User: How does a small protein grip a site that mixes an exposed strand edge, a partly greasy helix and charges of both signs? The target is an acyl-CoA thioesterase from Tomitella, and the minibinder has 78 residues.

Target: MTGRHGAAGAPSCALTVRVPMRYEDITPAMHVSNAAVLSLIEEARNRLLRYGAEDAAGTPVGGLLDVDGADRVYLIVQQTIEYPEEVRYSVEPLRFDFWIGHVGRSSFTLDAEVRAAGAEQVLVRTESVVVITDAAFTGSEPIDDALRRRLEAHRAEPVPLRPRPGASAMSPAAR

Starting binder: GYDDDGGRSTATATYPDANGDEHELEVTFPTDASEFSSEYDEDTRTLTVTNADAEFTFDIEVDEDDGRLLSLTQTYTS

Predicted structure:
Amino acid sequence: MTGRHGAAGAPSCALTVRVPMRYEDITPAMHVSNAAVLSLIEEARNRLLRYGAEDAAGTPVGGLLDVDGADRVYLIVQQTIEYPEEVRYSVEPLRFDFWIGHVGRSSFTLDAEVRAAGAEQVLVRTESVVVITDAAFTGSEPIDDALRRRLEAHRAEPVPLRPRPGASAMSPAAR
Amino acid sequence: GYDDDGGRSTATATYPDANGDEHELEVTFPTDASEFSSEYDEDTRTLTVTNADAEFTFDIEVDEDDGRLLSLTQTYTS
């Protein structure tokens, strides 16, 4: 509960979104399918980016991209999802803790750990690469100073994902 | 972007485990085309899903014994 325990949880700078599971997502034995997890991540990510979250104190904050009233356009160009544990259905919402693993010139990574409500066990780890683009989607645009400051305030070590075989370890956000 | 695009479809693709048993992966991606084919390459751990408009690739890692999906990396290219 306090900082007296070992550092096993999400970074203190993380932003929390809670997403209820849909009854239709249940497989036999109350397991949530991998496809349903993808949908829940997408919903949680959209809520974080556009609508809002809670900080570590439980205080509501606005959408991550809602800075200075600017209308920002983005694409998700890559996501990685790891399933160290199976997700089981519960009436309590899943807890998504999001933070920023890396900030590049026009992109950033959105890192997350997913837990059952009130639990310490990580059920899902995920990282999404977000690219800021122009409204016509003709190319990437540099992250402006206001957004950059907000992203840096929530930056921590990237979520520890498994290495991909034969792929570069360099983050796409570094470009 | 993909998260706010109106054109989406769901593909079901298959991959084998080490015992040769087949498993299904259901994914949603930004395309209006509904018909697709899929191919899994064990050597590269790559699932390729193709329709009339595009080709999508997924790097997957599965548990060798029971086929449980351990990780998925999806890259969106057009």
């Amino acid at each position: 509960m306090t900082g007296r325990h070992g550092a096993a949880g999400a970074p203190s700078c993380a932003l929390t979104v809670r997403v209820p599971m849909r009854y239709e997502d249940i497989t036999p034995a109350m397991h949530v399918s991998n496809a349903a997890v993808l949908s829940l991540i997408e919903e949680a990510r959209n809520r974080l980016l556009r609508y809002g979250a809670e900080d570590a104190a439980g205080t509501p904050v606005g959408g991550l991209l809602d800075v200075d009233g600017a209308d920002r356009v983005y694409l998700i160009v890559q996501q990685t999802i790891e399933y160290p544990e199976e997700v089981r259905y519960s009436v309590e919402p899943l807890r998504f803790d999001f933070w920023i693993g890396h900030v590049g010139r026009s992109s950033f990574t959105l890192d997350a750990e997913v837990r059952a409500a009130g639990a310490e066990q990580v059920l899902v780890r995920t990282e999404s690469v977000v690219v800021i683009t122009d409204a016509a989607f003709t190319g990437s645009e540099p992250i402006d100073d206001a957004l950059r400051r907000r992203l840096e305030a929530h930056r921590a070590e990237p979520v520890p994902l498994r290495p991909r075989p034969g792929a570069s370890a360099m983050s796409p956000a570094a470009r | 972007g993909y998260d706010d695009d109106g054109g989406r479809s769901t593909a079901t693709a298959t991959y084998p485990d080490a015992n040769g048993d087949e498993h299904e992966l259901e994914v949603t991606f930004p395309t209006d085309a509904s018909e697709f084919s899929s191919e899994y390459d064990e050597d590269t751990r790559t699932l390729t899903v193709t329709n009339a408009d595009a080709e999508f690739t997924f790097d997957i890692e599965v548990d060798e014994d029971d086929g449980r999906l351990l990780s998925l990396t999806q890259t969106y290219t057009s």

Model: Such a site calls for backbone hydrogen bonds, fitted side chains and compatible charges. Here the binder's sixth strand pairs with the target from Val77 to Tyr83, its second strand meets the helix at target Ala35, and its N-terminal region lies near target Glu42. All structures and outcomes here are computed, and none is confirmed by experiment.

User: Binder Leu72, in the sixth strand, pairs its backbone with target Ile81. True or false: compared with the starting baseline, L72V changes predicted binding very little.

Model: True. The pose shifts, but valine keeps the backbone hydrogen bond, which presumably doesn't need leucine's extra length. The baseline stays.

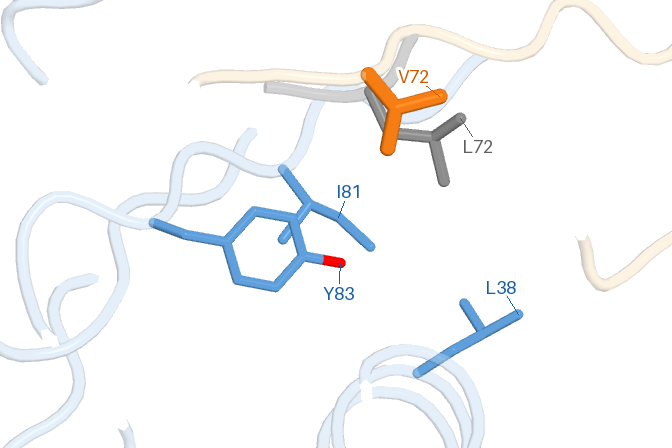
L72V near target Leu38, Ile81 and Tyr83, with the old side chain gray, the new one orange and target residues blue. Here and below, any dashes link polar atoms that lie close in one sampled model; only those that persist from model to model count as bonds in the text.

User: Binder Leu69, in a loop, rests on target Asn34 and Tyr83. Binder Thr73 touches target Gln78 and Arg164 and hydrogen-bonds to Thr80. Is L69M/T73S neutral for predicted binding?

Model: No, it's detrimental, and no reliable pose emerges. A more flexible side chain at 69 or a lost methyl at 73 might loosen the fit, but their effects can't be separated.

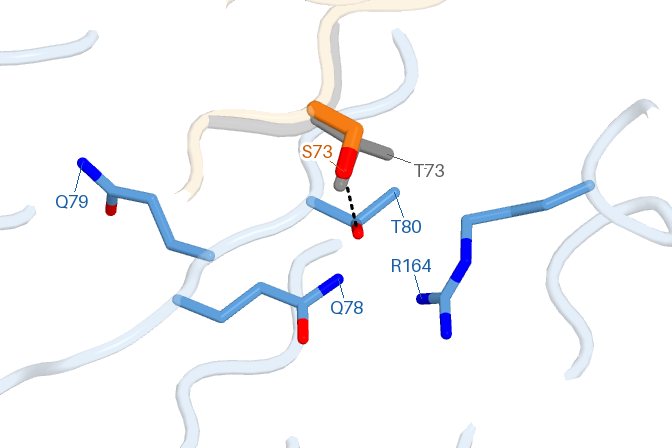
T73S beside target Gln78, Thr80 and Arg164.

User: Binder Ser71, in the sixth strand, lies against target Glu82. Would I regret ordering S71D?

Model: Probably; predicted binding gets worse. The binder's placement becomes uncertain, so repulsion between aspartate and Glu82 is only a plausible explanation.

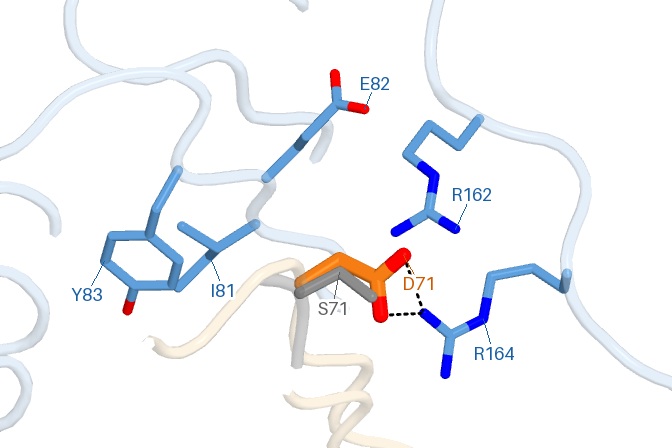
S71D near target Glu82, Arg162 and Arg164.

User: Binder Arg68, in a loop, hydrogen-bonds to the backbone of target Tyr83 and Pro84. True or false: R68L has little effect on modelled binding.

Model: False; it deteriorates, with no trustworthy pose. Leucine's side chain cannot donate hydrogen bonds, which may leave this end of the strand pairing unsecured.

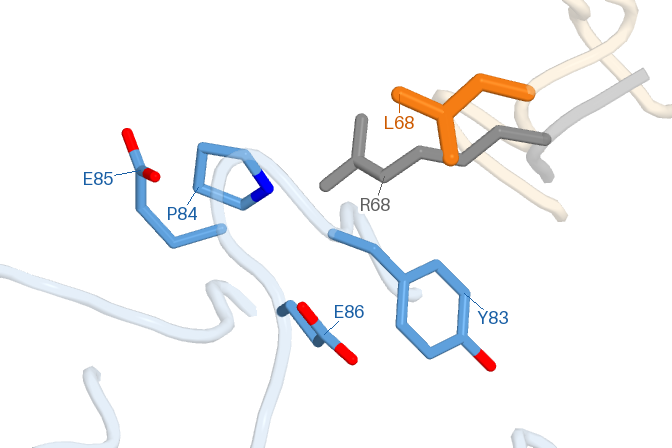
R68L beside target Tyr83, Pro84 and Glu86.

User: Binder Asp3, in the N-terminal loop, touches target Tyr74, forms a salt bridge with Arg45 and sits close to Glu42. Is D3S neutral in the predictions?

Model: No, it's strongly beneficial and becomes the baseline. Serine only grazes target Glu42 and Leu75. The pose shifts, and binder Tyr2 gains hydrogen bonds to target Gln79 and the Ile76 backbone. Shedding a charge near Glu42 may let the loop settle along the strand, although binder Asp4 now approaches that glutamate.

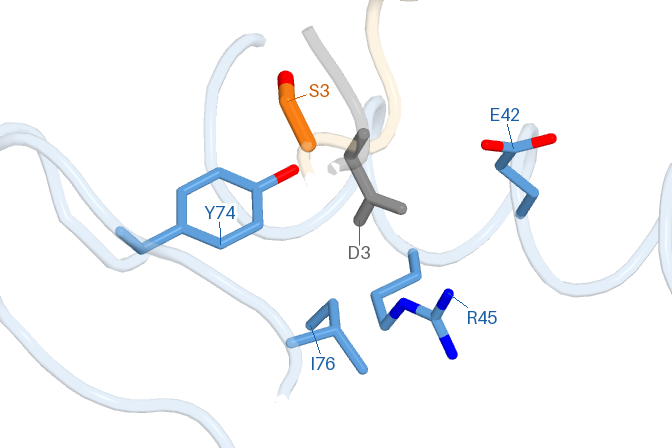
D3S among target Glu42, Arg45, Tyr74 and Ile76.

User: Binder Glu61, in the fifth strand, forms a salt bridge with target Arg162, and binder Leu72 pairs with target Ile81. Would I regret E61D/L72K?

Model: Probably; predicted binding gets much worse. Both interactions survive, but binder Glu26 and Val27 lose contacts with target Ala35 and Leu38. Lysine's charge may be unwelcome near the helix's nonpolar side, though the shorter acid could also contribute.

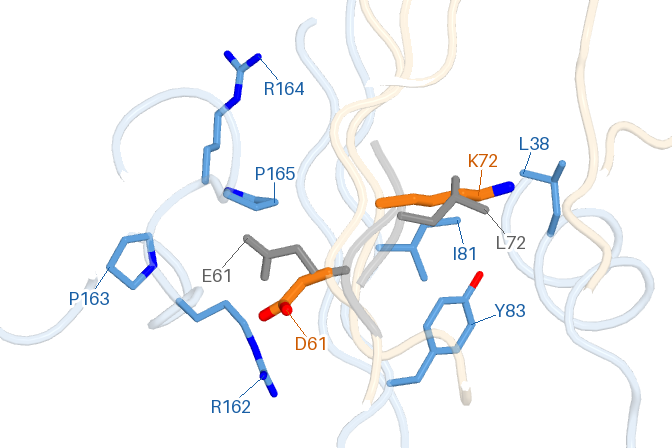
E61D/L72K with target Leu38, Ile81 and Arg162.

User: Binder Thr73 touches target Gln78 and hydrogen-bonds to Thr80. True or false: T73I leaves computed binding much the same.

Model: True. Isoleucine nestles against target Gln78, Thr80 and Arg164, and binder Glu61 gains a salt bridge with Arg164. These gains may offset the lost hydroxyl. Threonine stays.

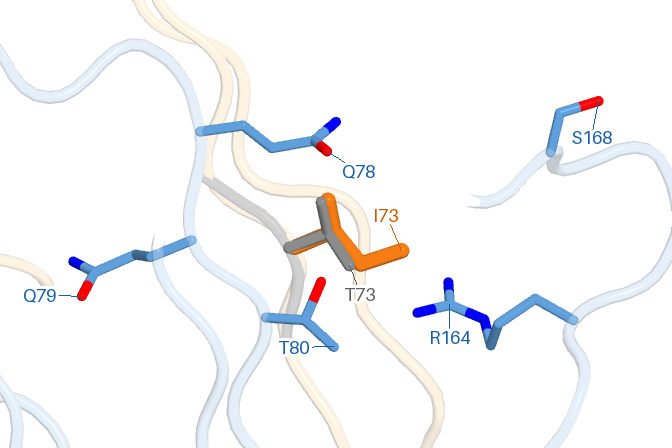
T73I against target Gln78, Thr80 and Arg164.

User: Binder Asp5, in the N-terminal loop, hydrogen-bonds to target Asn46. Is D5L a neutral change?

Model: Yes, it's predicted to be neutral and isn't kept. Leucine merely brushes Asn46, suggesting that the hydrogen bond adds little, as is common when water competes.

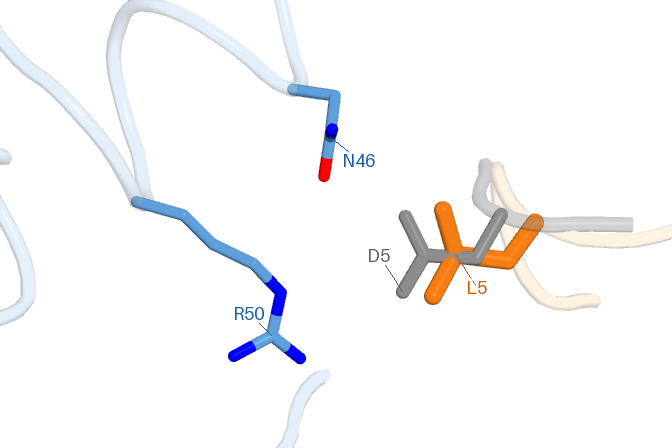
D5L near target Asn46 and Arg50.

User: Binder Thr28, in the second strand, rests on target Ala35. Is T28I something I'd regret ordering?

Model: No, it improves predicted binding and joins D3S in the baseline. Isoleucine spans target Ala35, Leu38 and Ser39. It keeps threonine's strand-friendly branching while offering more hydrocarbon, which probably suits this helix face.

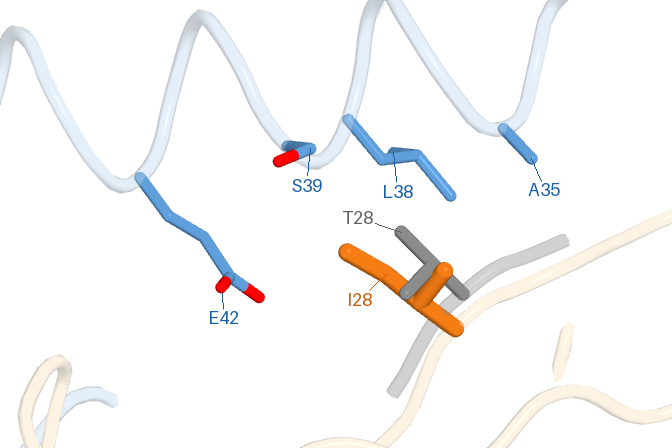
T28I facing target Ala35, Leu38 and Ser39.

User: Binder Pro30, further along that strand, has no consistent target contact. True or false: P30Y hardly alters predicted binding.

Model: False; it deteriorates. Tyrosine leans on target Glu42 and hydrogen-bonds to it, but binder Arg8 loses its salt bridge there, and binder Asp4 leaves target Asn46 and Tyr74. The new contact seems to displace more valuable ones.

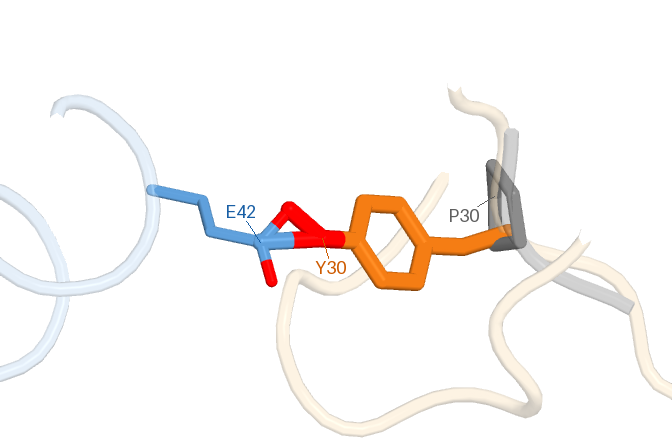
P30Y beside target Glu42.

User: In this baseline, binder Glu61 touches target Pro165, while Pro30 has no steady partner. Is P30Y/E61D neutral for modelled binding?

Model: No, it's detrimental. Binder Asp61 forms a salt bridge with target Arg162, but Tyr30 again engages target Glu42 and binder Arg8 loses it. The result resembles P30Y alone, so the shorter acid offers no evident rescue.

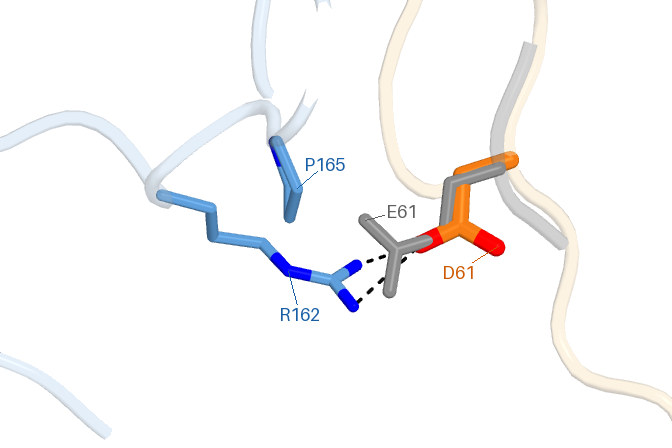
E61D near target Arg162 and Pro165.

User: Binder Glu55, in the fifth strand, makes no lasting contact with the target. Would I regret E55W?

Model: Probably; predicted binding gets far worse. Tryptophan finds no steady partner either, and binder Val27 comes off target Leu38. The contacts don't explain so large a drop.

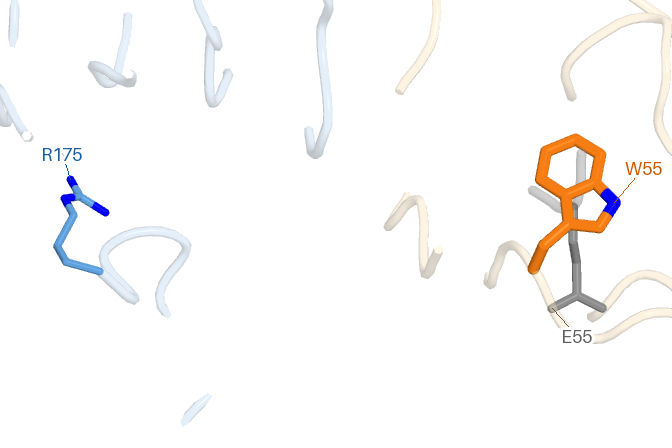
E55W with target Arg175.

User: In the second strand, binder Leu25 skims target Asn34, and binder Val27 sits against target Leu38. True or false: L25W/V27I makes little difference to predicted binding.

Model: False; it deteriorates sharply. Tryptophan still only skims Asn34, Ile27 loses Leu38, and binder Ile28 loses target Ser39. Extra bulk may unseat the strand from the helix, though neither change can be singled out.

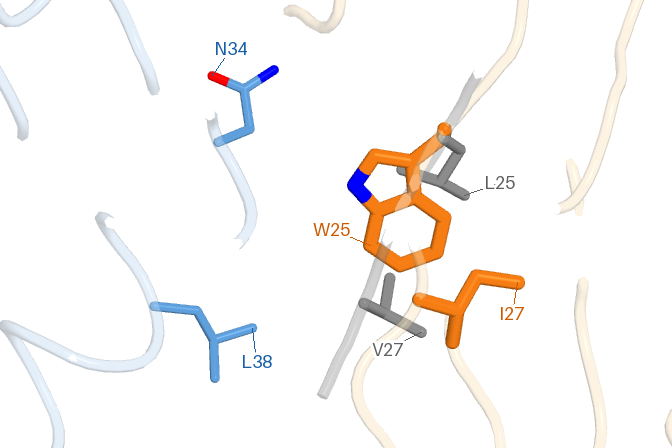
L25W/V27I opposite target Asn34 and Leu38.

User: Binder Ile28 covers target Ala35, Leu38 and Ser39. Is I28Y neutral as far as computed binding goes?

Model: No, it's detrimental. Tyrosine keeps those contacts and adds a hydrogen bond to target Glu42, but binder Val27 loses target Leu38. With isoleucine outperforming both threonine and tyrosine, this position appears to prefer a medium-sized nonpolar side chain.

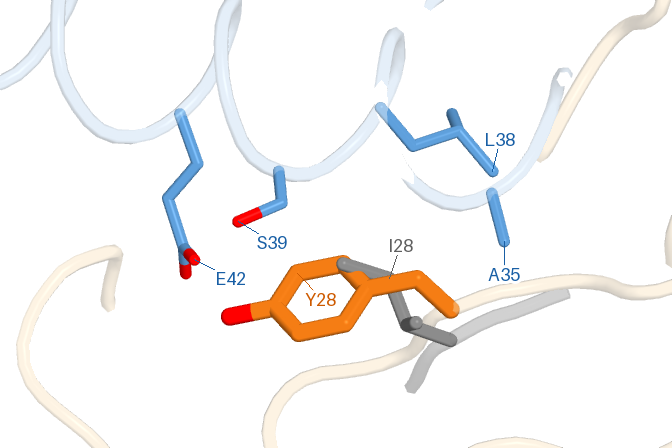
I28Y against target Ala35, Leu38, Ser39 and Glu42.

User: Binder Leu69 lies against target Asn34 and Tyr83. Would I regret ordering L69F?

Model: Probably; predicted binding falls steeply. Phenylalanine touches the same residues, but target Leu38 trades binder Val27 for Leu72, and binder Thr75 loses a hydrogen bond to target Gln78. Perhaps the ring forces a poorer seating. Methionine's earlier result, though confounded, also fits a preference for leucine's shape.

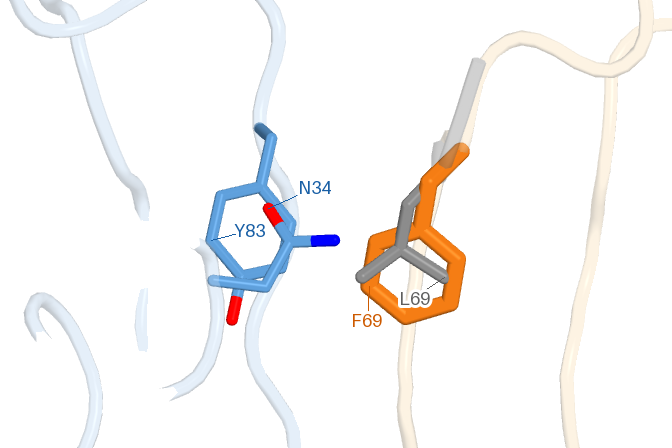
L69F beside target Asn34 and Tyr83.

User: Binder Tyr2 rests on target Ile76, pairs with its backbone and hydrogen-bonds to Gln79. Binder Asp5 now forms a salt bridge with target Arg50. True or false: Y2R/D5V changes predicted binding very little.

Model: False; it improves, and both changes enter the baseline. Binder Arg2 lies against target Leu75 and Phe137, while Val5 has no steady partner. Binder Gly1 takes over the pairing with target Ile76, Ser3 pairs with target Tyr74, and Asp4 leaves target Glu42 and Arg45. The loop's new alignment may explain the gain, but neither change is tested alone.

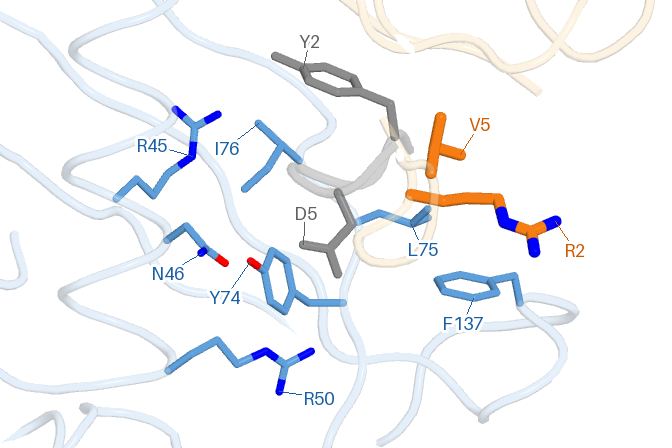
Y2R/D5V with target Arg50, Tyr74, Leu75, Ile76 and Phe137.

User: In the sixth strand, binder Gln74 hydrogen-bonds to target Gln79 through backbone and side chain, and binder Tyr76 pairs with and touches target Val77. Is Q74I/Y76F neutral in the predictions?

Model: No, it's highly detrimental. Both backbone pairings persist, with Ile74 reaching target Leu38 and Phe76 touching target Ile76 and Val77. However, the side-chain bond to Gln79 disappears, the pose shifts and binder Ser3 releases target Tyr74. Removing either polar group might disturb the alignment.

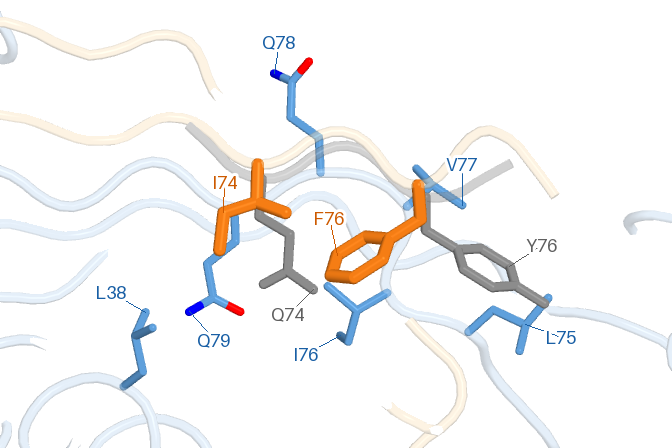
Q74I/Y76F near target Leu38, Ile76, Val77 and Gln79.

User: Binder Glu26, in the second strand, touches target Ala35, and binder Gln74 bonds to target Gln79. Would I regret E26K/Q74D?

Model: Probably; predicted binding gets much worse. Lysine still touches Ala35, but aspartate keeps only the backbone bond to Gln79, and binder Arg2 leaves target Leu75 and Phe137. Both replacements of Gln74 lose its side-chain hydrogen bond, suggesting that the amide matters, although each comes with another change.

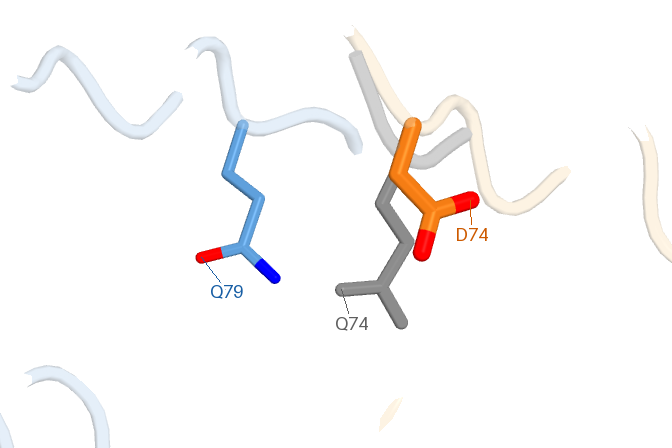
Q74D opposite target Gln79.

User: Which design comes out best, and what does this target want?

Model: The best carries Y2R/D3S/D5V/T28I. It has a confidently modelled interface and is predicted to bind far better than the start.

Final binder: GRSDVGGRSTATATYPDANGDEHELEVIFPTDASEFSSEYDEDTRTLTVTNADAEFTFDIEVDEDDGRLLSLTQTYTS

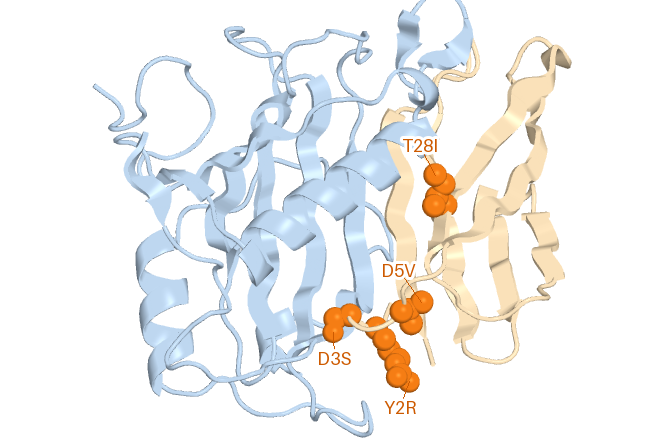
The final complex, with the target pale blue, the binder pale orange and side chains that differ from the start as orange spheres.

The predictions favor backbone pairing along the target's strand edge: binder residues 70, 72, 74 and 76 with target Tyr83, Ile81, Gln79 and Val77, and binder Gly1 and Ser3 with target Ile76 and Tyr74. They favor serine over aspartate at binder position 3, isoleucine at 28 against the helix, leucine at 69 and probably glutamine at 74. Arginine at 68 is preferred to leucine, and arginine at 2 works alongside valine at 5. Binder Arg8 complements target Glu42, as binder Glu61 does target Arg162 and Arg164. Positions 5, 72 and 73 each tolerate an aliphatic replacement.

They disfavor aspartate at binder position 71, facing target Glu82, and aromatic rings at 28, 30, 55 and 69. Near the helix, they reward a compact fit over added contacts that displace their neighbors.